This site asks a binder to cover exposed hydrophobic side chains on neighboring helices while accommodating the polar and charged groups around them. The target is a PIN domain-containing protein from Candidatus Woykebacteria, and the binder is a nanobody. All structures and binding outcomes here are computed predictions, not laboratory measurements.

Target: MKLVLDASIILKLVRTENEEDQQIALDILKAFQDNKIDILLPNFWVFEIGNALVTRNVENFVTLYDFLLTVEFPTYTFKSGELISIGELAKEYKVSFYDASYHYLARLTSSTLVTADEKYFEKVKDIGNIRLLKDLELPD

Starting nanobody: EVQLVESGGGLVQAGGSLRLSCAASGSIASVLITGWYRQAPGKQRVVVASILRGVLTRYSNSVKGRFTISRDNAKNTVYLQMNSLKPEDTAVYYCWLDLTTGGEYWGQGTQVTVSS

This is the structural model for those sequences.
């Protein structure tokens, strides 16, 4: 099973309020650490998460960001032609360039984008290669 | 306010094992990150191992494969199993946690001494 996680999934791990579906997000990361699944992220995920932690007034930013960086997720660097295609996808579905980048990566690599964003999911489900976090079933 | 009490330190021969325990005065189920730091004489305190929400583990390269962190929520206790100990592991080991509500808490430390 090959997954692409959007930022909303990663942020559930570091948010400590009773986040909806937080246990499923934890199970994904445990499965990855146990080599039961593969995860691939766009190389810019670090900037997106860093910005989210800063702008959401996350306490203990240094500790949380350092921890996430040391998980050592595999990353992908898009080529210029791929960036153009991402832009076309974003324009077609009226979604952000960043959201389209995660989704494009999932399509490019025959992976599944996992998102907690139901509004995004409803806009783009016809593209395929996407699953809501709450509906994800992990291998044993 | 959370209080952390470490135990299990001591003197051990190189190649030996120790198990450190860190008992917390409150529930650690809501703790975001907890773990162990160590401070050798004249050195800065550095991370040894940590565990995110009781699930995702991280180890420093110097201890990976030899040390294992675990958490028992029912006992409000975090463990560090230390195997294949080396003289370089000699340090004061501190239990540490970071709460979701803010602030980090430290234990008072337990001495681990590994003799050659």
């Amino acid at each position: 099973m090959k997954l692409v996680l959007d930022a909303s999934i990663i942020l559930k791990l570091v948010r400590t309020e009773n986040e909806e579906d937080q246990q499923i997000a934890l199970d994904i990361l445990k499965a990855f650490q146990d080599n039961k699944i593969d995860i691939l992220l766009p190389n810019f995920w670090v900037f997106e998460i860093g910005n989210a932690l800063v702008t959401r007034n996350v306490e203990n930013f240094v500790t949380l960001y350092d921890f996430l960086l040391t998980v050592e997720f595999p990353t992908y660097t898009f080529k210029s032609g791929e960036l153009i295609s991402i832009g076309e996808l974003a324009k077609e579905y009226k979604v952000s360039f960043y959201d389209a980048s995660y989704h494009y990566l999932a399509r490019l690599t025959s992976s599944t984008l996992v998102t907690a964003d139901e509004k995004y999911f409803e806009k783009v489900k016809d593209i395929g290669n996407i699953r809501l976090l709450k509906d994800l079933e992990l291998p044993d | 306010e959370v209080q952390l009490v470490e135990s299990g330190g001591g003197l051990v021969q190189a190649g030996g094992s120790l198990r450190l325990s860190c008992a917390a005065s409150g529930s650690i189920a809501s703790v975001l990150i907890t773990g162990w730091y160590r401070q050798a004489p004249g050195k800065q305190r550095v991370v040894v191992a940590s565990i995110l929400r009781g699930v995702l583990t991280r180890y420093s390269n110097s201890v990976k494969g030899r040390f294992t962190i675990s958490r028992d929520n029912a006992k409000n206790t975090v463990y560090l199993q230390m195997n294949s100990l080396k003289p370089e592991d000699t340090a004061v080991y501190y239990c540490w946690l970071d709460l979701t509500t803010g602030g980090e808490y430290w234990g008072q430390g337990t001495q681990v001494t590994v003799s050659s």

Numbering runs sequentially along each chain, not by an antibody scheme. Initially, CDR1 meets target V14, T63, L64 and F67, CDR2 spreads from L26 to F67, and CDR3 reaches T16, N60 and T63. Each step modifies the incumbent, the best design so far. Changed residues are always the binder's, and their contact partners the target's.

Step 1 makes L52->V in CDR2, where the leucine rests against target F67. Computed binding goes down sharply, and no reliable bound arrangement emerges. The shorter, beta-branched valine probably cannot reach as far into the hydrophobic patch.

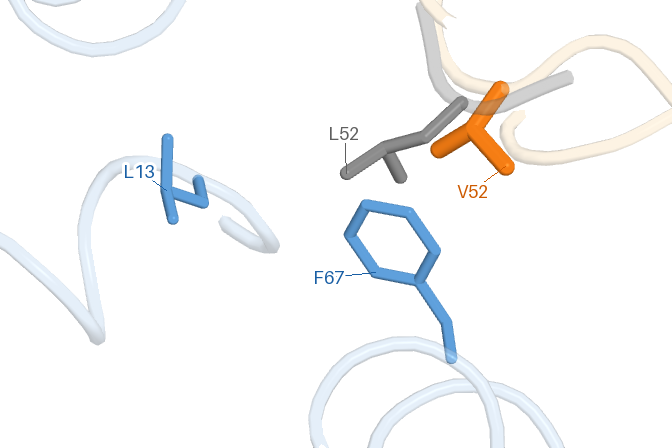
L52->V near target L13 and F67, with the old side chain gray, the new one orange and target residues blue. Throughout, dashed lines are the polar contacts of just the one model drawn; the text follows the consensus of the predictions, so the two can differ.

Step 2 combines R53->M, V55->E, D98->Q and T100->N. R53 hydrogen-bonds to the target's R15 backbone and touches L26, V55 meets L26 and K30, D98 meets N60, and T100 meets T16. Predicted affinity is essentially unchanged, so the incumbent stays. M53 lies against L13 and L26, while E55, Q98 and the N100 backbone hydrogen-bond to Q23, T63 and N60, respectively. Repulsion between E55 and target D27 may offset these gains.

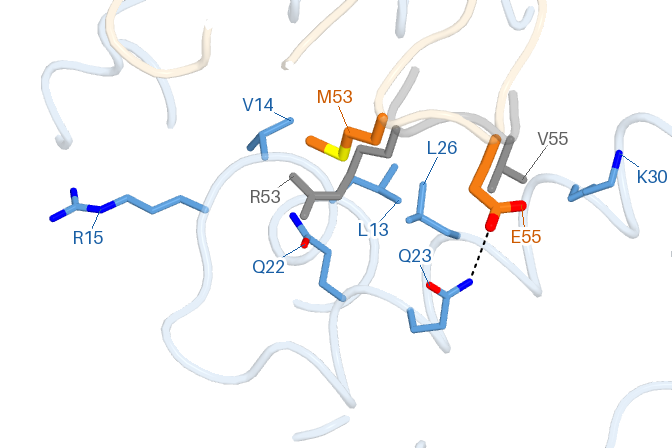
R53->M and V55->E with target L13, R15, Q23, L26 and K30.

Step 3 brings L52->F, V55->I, L56->H and T57->Q to CDR2. The original residues together cover target L26, L29, K30 and F67, and T57 hydrogen-bonds to Q33. The variant underperforms in silico, with no trustworthy placement. Crowding at 52 or polarity at 56 could be responsible, but the changes cannot be separated.

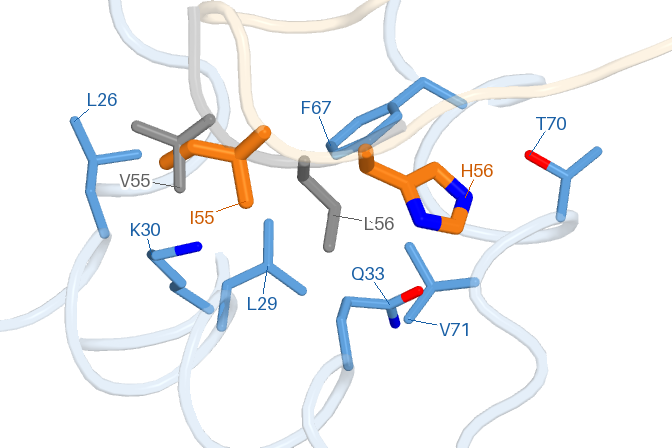
L56->H and V55->I with target L26, L29, K30, Q33 and F67.

Step 4, R53->G, removes the side chain that reaches target L26 and the R15 backbone. This is expected to reduce affinity, and the binding geometry becomes uncertain. Glycine plausibly leaves L26 less covered and loosens the loop.

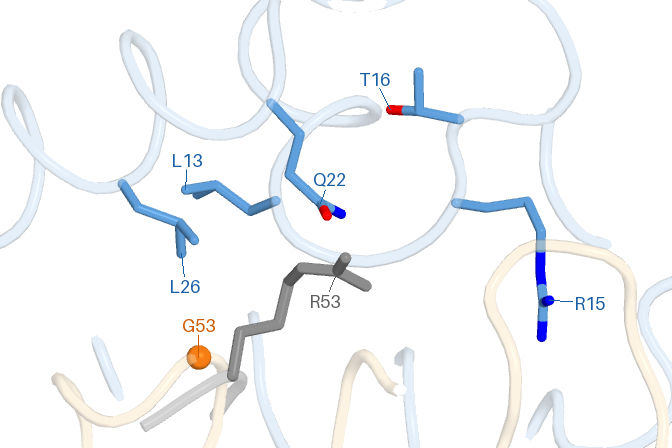
R53->G beside target R15, Q22 and L26.

Step 5 pairs S50->G with V55->N, replacing a serine against target F67 and a valine against L26 and K30. Computed binding goes up, making this the incumbent. G50 only grazes F67, N55 has no lasting partner, and the nanobody shifts. Its framework Y37 now meets T63 and hydrogen-bonds to D66, while R53 leaves the R15 backbone. The benefit may come from this reseating, though neither change is isolated.

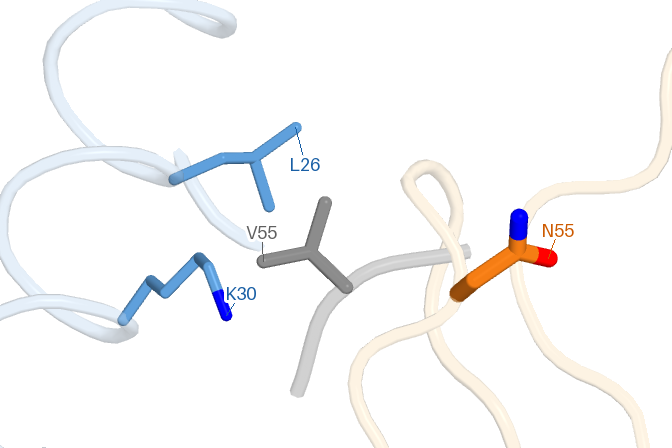
V55->N beside target L26 and K30.

Step 6 applies I33->S, L56->G, T57->L and R58->S. I33 covers target L64 and F67, L56 covers L26, L29 and K30, T57 brushes Q33, and R58 spans Q33, F67, T70 and V71. Predicted affinity is much lower, and no dependable pose is found. Stripping hydrophobic side chains from both CDR1 and CDR2 is a likely cause.

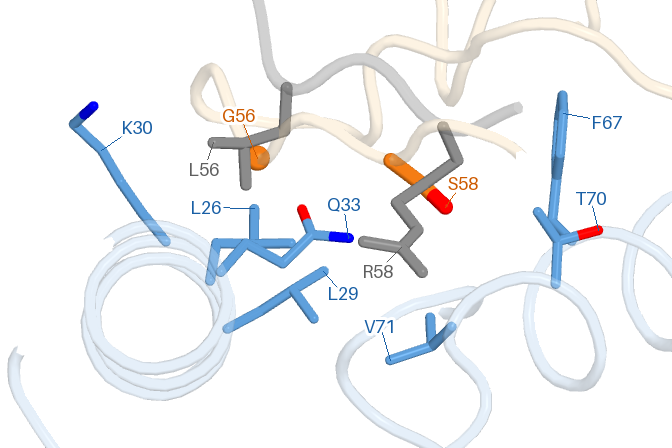
R58->S and L56->G with target L26, L29, Q33, F67 and T70.

Step 7 is R53->K. In the shifted pose, the arginine forms a salt bridge with target E19 and a hydrogen bond with Q22. The change is predicted to destabilize the complex. Lysine only skims T16, E19, Q22 and L26, suggesting that in this setting charge alone cannot replace arginine's reach and hydrogen-bonding geometry.

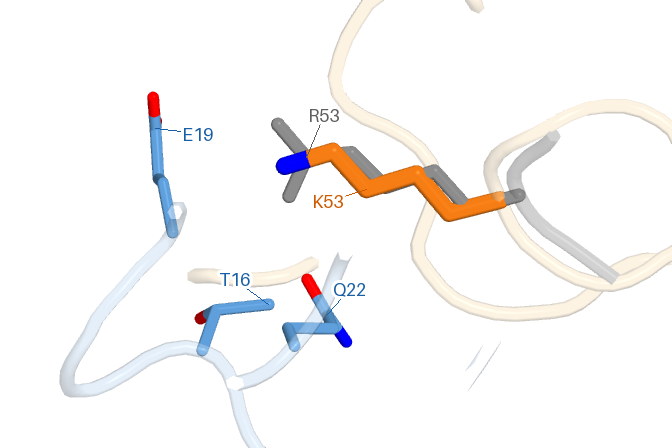
R53->K with target T16, E19 and Q22.

Step 8 tries L32->V, I33->V, T57->I and G102->P. L32 touches target V14 and I33 touches L64 and F67, while T57 hovers near Q33 and G102 near E59 and N60. Computed binding goes down. The valines keep V14 and F67, but V33 misses L64, and binder Y37 loses its hydrogen bond to D66. Thinner CDR1 packing may contribute, as may proline's constraint on CDR3.

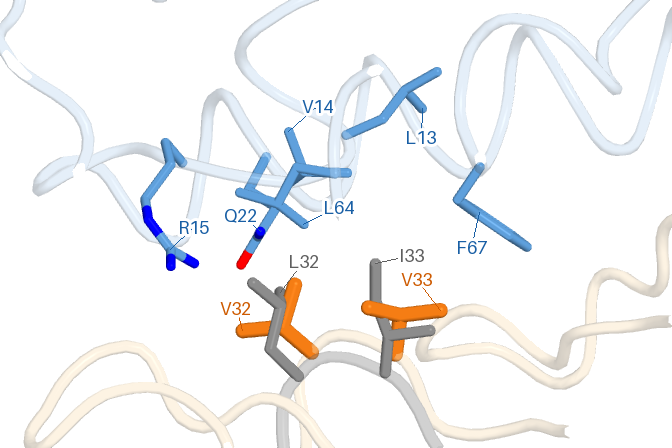
L32->V and I33->V with target V14, L64 and F67.

Step 9 joins L52->V with L56->F. L52 now sits among target L13, L26 and F67, and L56 against L26, L29 and K30. The pair badly underperforms in silico and cannot be placed with confidence. Valine at 52 did similar damage alone, so this says little about phenylalanine at 56.

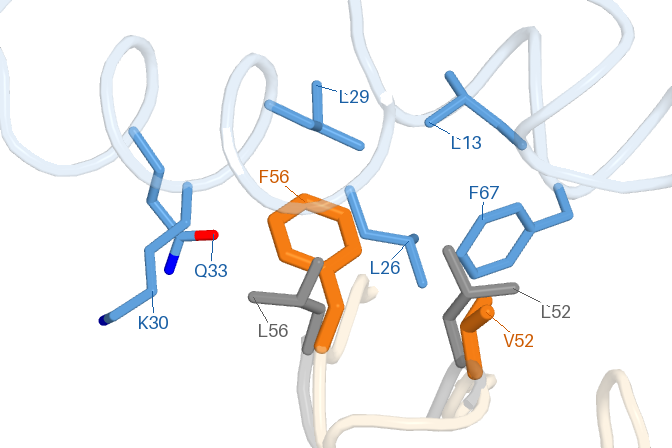
L56->F and L52->V with target L13, L26, L29, K30 and F67.

Step 10 makes L32->P and D98->A. The leucine contacts target V14, and the aspartate hydrogen-bonds to N60 and T63. Predicted affinity is lower. P32 still reaches V14, but A98 makes only glancing contact with N60 and L64. The missing hydrogen bonds are a reasonable explanation, although proline could also strain CDR1.

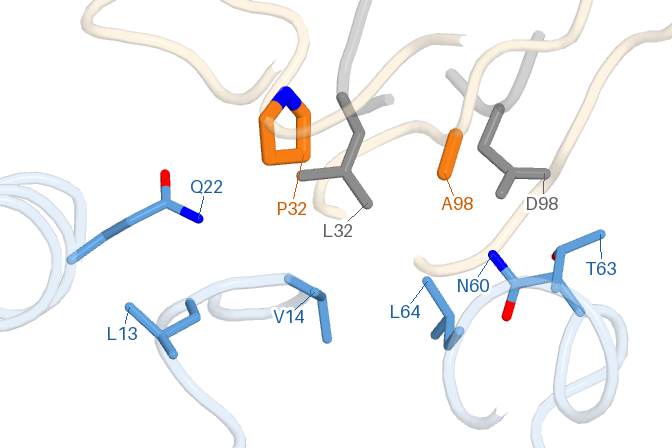
L32->P and D98->A with target V14, N60, T63 and L64.

Step 11 combines L32->G, L52->I, Y59->G and D98->N. The leucines cover target V14, L13, L26 and F67, Y59 brushes T70, and D98 bonds to N60 and T63. The set is expected to reduce affinity. N98 preserves the hydrogen bonds, but G32 lets go of V14 and I52 loses L13. Poorer hydrophobic coverage seems likely, even though binder I33 picks up V14.

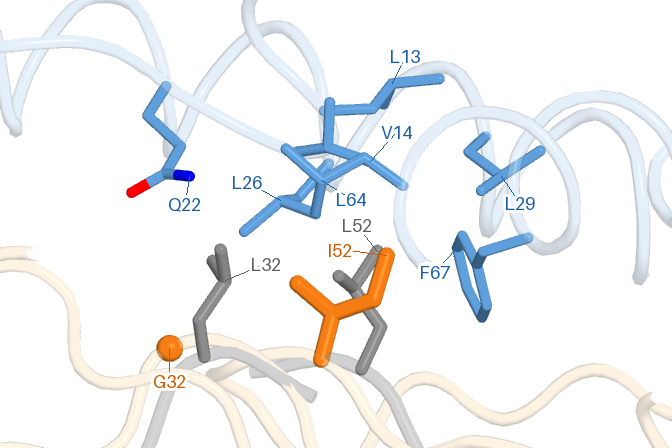
L52->I and L32->G with target L13, V14, L26 and F67.

Step 12, T100->D, alters a CDR3 residue that currently has no steady partner. Computed binding stays about level, and the change is not kept. D100 settles against target T16, a contact that apparently adds little.

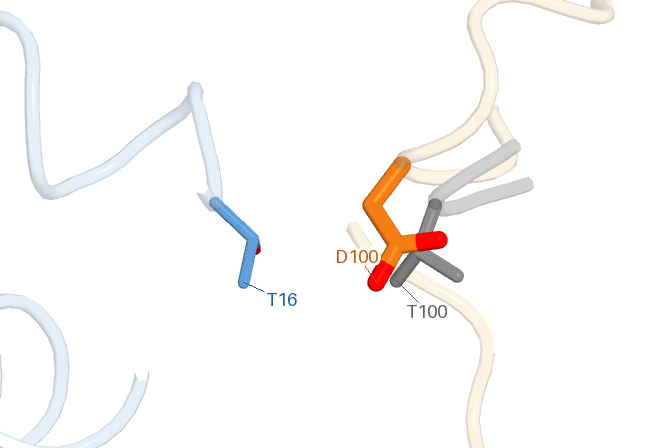
T100->D beside target T16.

Step 13 is R58->G. This CDR2 arginine lies across target F67, T70 and V71, hydrogen-bonding to Q33 and to the T70 and V71 backbones. The change is predicted to stabilize the complex greatly and is carried forward. G58 scarcely reaches F67 and T70, but the backbone of binder T57 now hydrogen-bonds to Q33. Despite its contacts, the bulky arginine may have hindered the strand's fit or been costly to desolvate.

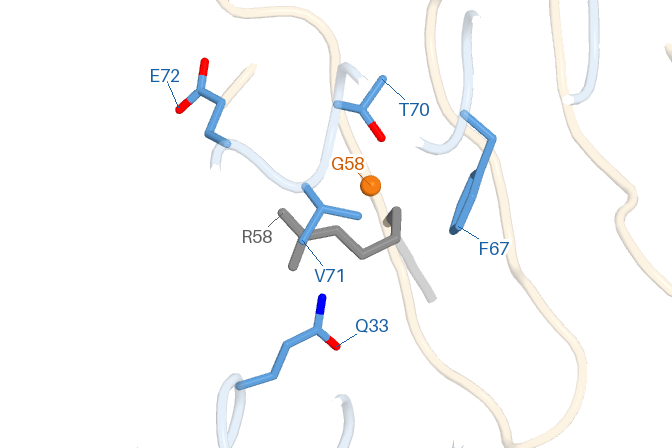
R58->G with target Q33, F67, T70 and V71.

Step 14 introduces I33->V, D98->E, L99->K and T100->D. I33 touches target F67, D98 engages N60 and T63, L99 has no regular partner, and T100 contacts T16, also bonding to it through its own backbone. The variant underperforms the incumbent in silico. V33 and E98 keep those partners, but D100 loses T16. Binder R53 also loses E19, and L56 slides from L26 and K30 to Q33 and F67, hinting at a wider disturbance of the fit.

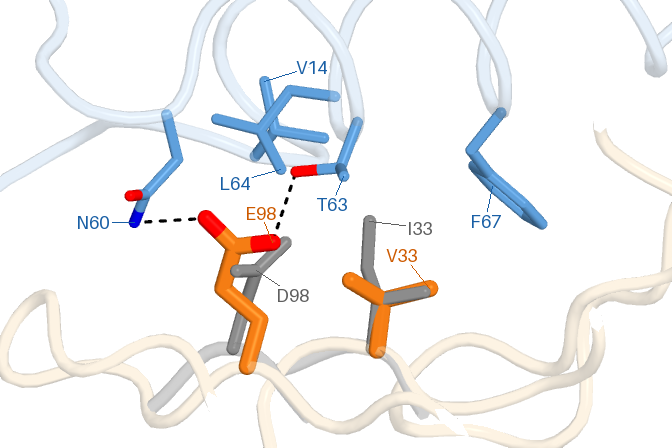
D98->E and I33->V with target N60, T63, L64 and F67.

Step 15 makes R53->K, N55->V, L56->V and T100->D. R53 engages target E19, Q22 and L26, N55 lacks a stable contact, L56 covers L26, L29 and K30, and T100 holds T16. Predicted affinity is higher, and this becomes the incumbent. K53 rests on L26, V55 on K30, V56 on L29 and D100 on T16, while binder I33 regains L64 and L52 regains L13. Earlier, K53 alone lowered computed binding and D100 alone was neutral, so the gain may reflect joint CDR2 repacking or the G58 background.

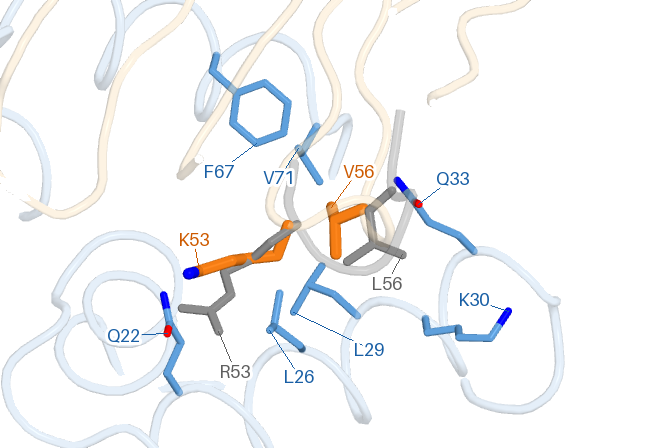
L56->V and R53->K with target Q22, L26, L29 and K30.

Step 16 pairs G58->R with D98->E. The glycine lightly skirts target F67, T70 and V71, and the aspartate bonds to N60 and T63. Computed binding goes down steeply. R58 recovers its former network and E98 keeps the hydrogen bonds, yet binder I33, V47 and V55 lose L64, T70 and K30, respectively. Given step 13, arginine is the likelier cause, though E98 may contribute.

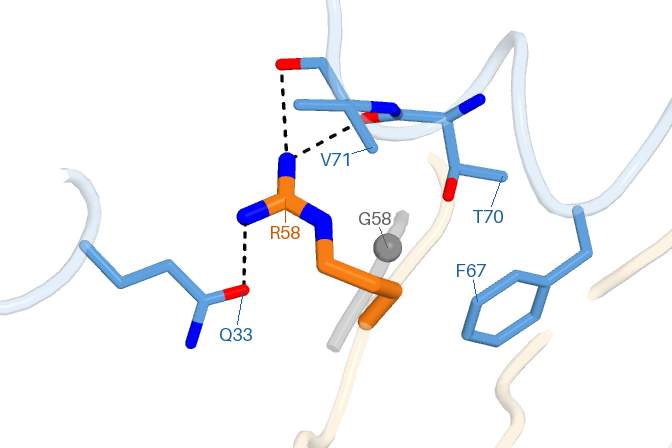
G58->R with target Q33, F67, T70 and V71.

The best design overall is the one from step 15, carrying S50->G, R53->K, L56->V, R58->G and T100->D, with position 55 back at valine. It far outperforms the start in silico, and its interface is confidently predicted.

Final nanobody: EVQLVESGGGLVQAGGSLRLSCAASGSIASVLITGWYRQAPGKQRVVVAGILKGVVTGYSNSVKGRFTISRDNAKNTVYLQMNSLKPEDTAVYYCWLDLDTGGEYWGQGTQVTVSS

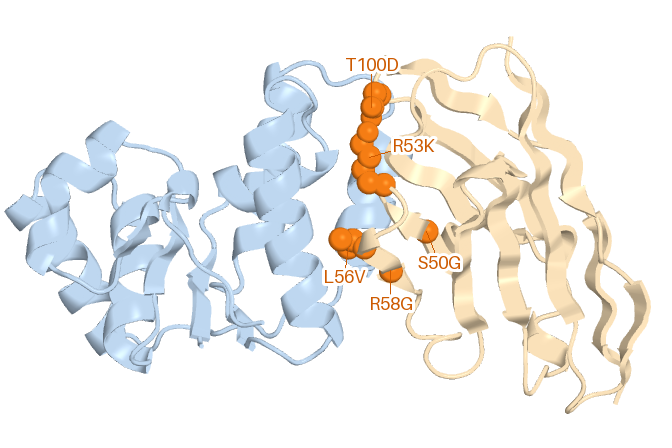
The final complex, with the target pale blue, the binder pale orange and side chains that differ from the start as orange spheres.

For this target, the predictions favor an aliphatic center: binder L52 against target L13, L26 and F67, I33 against L64 and F67, and L32 against V14. Leucine at 52 has the clearest support, since the CDR1 positions change only in combinations. Nearby, the favored CDR2 has glycines at 50 and 58, valines at 55 and 56, a long side chain at 53 over target L26, and the T57 backbone bonded to target Q33. At the polar edge, binder D98 hydrogen-bonds to N60 and T63, and framework Y37 to D66.

The predictions argue against valine at 52, glycine at 53 and arginine at 58, and more tentatively against trimming the CDR1 hydrophobic residues or removing hydrogen bonding at 98. They favor side chains that let the whole interface fit, even where a larger one would make more contacts of its own.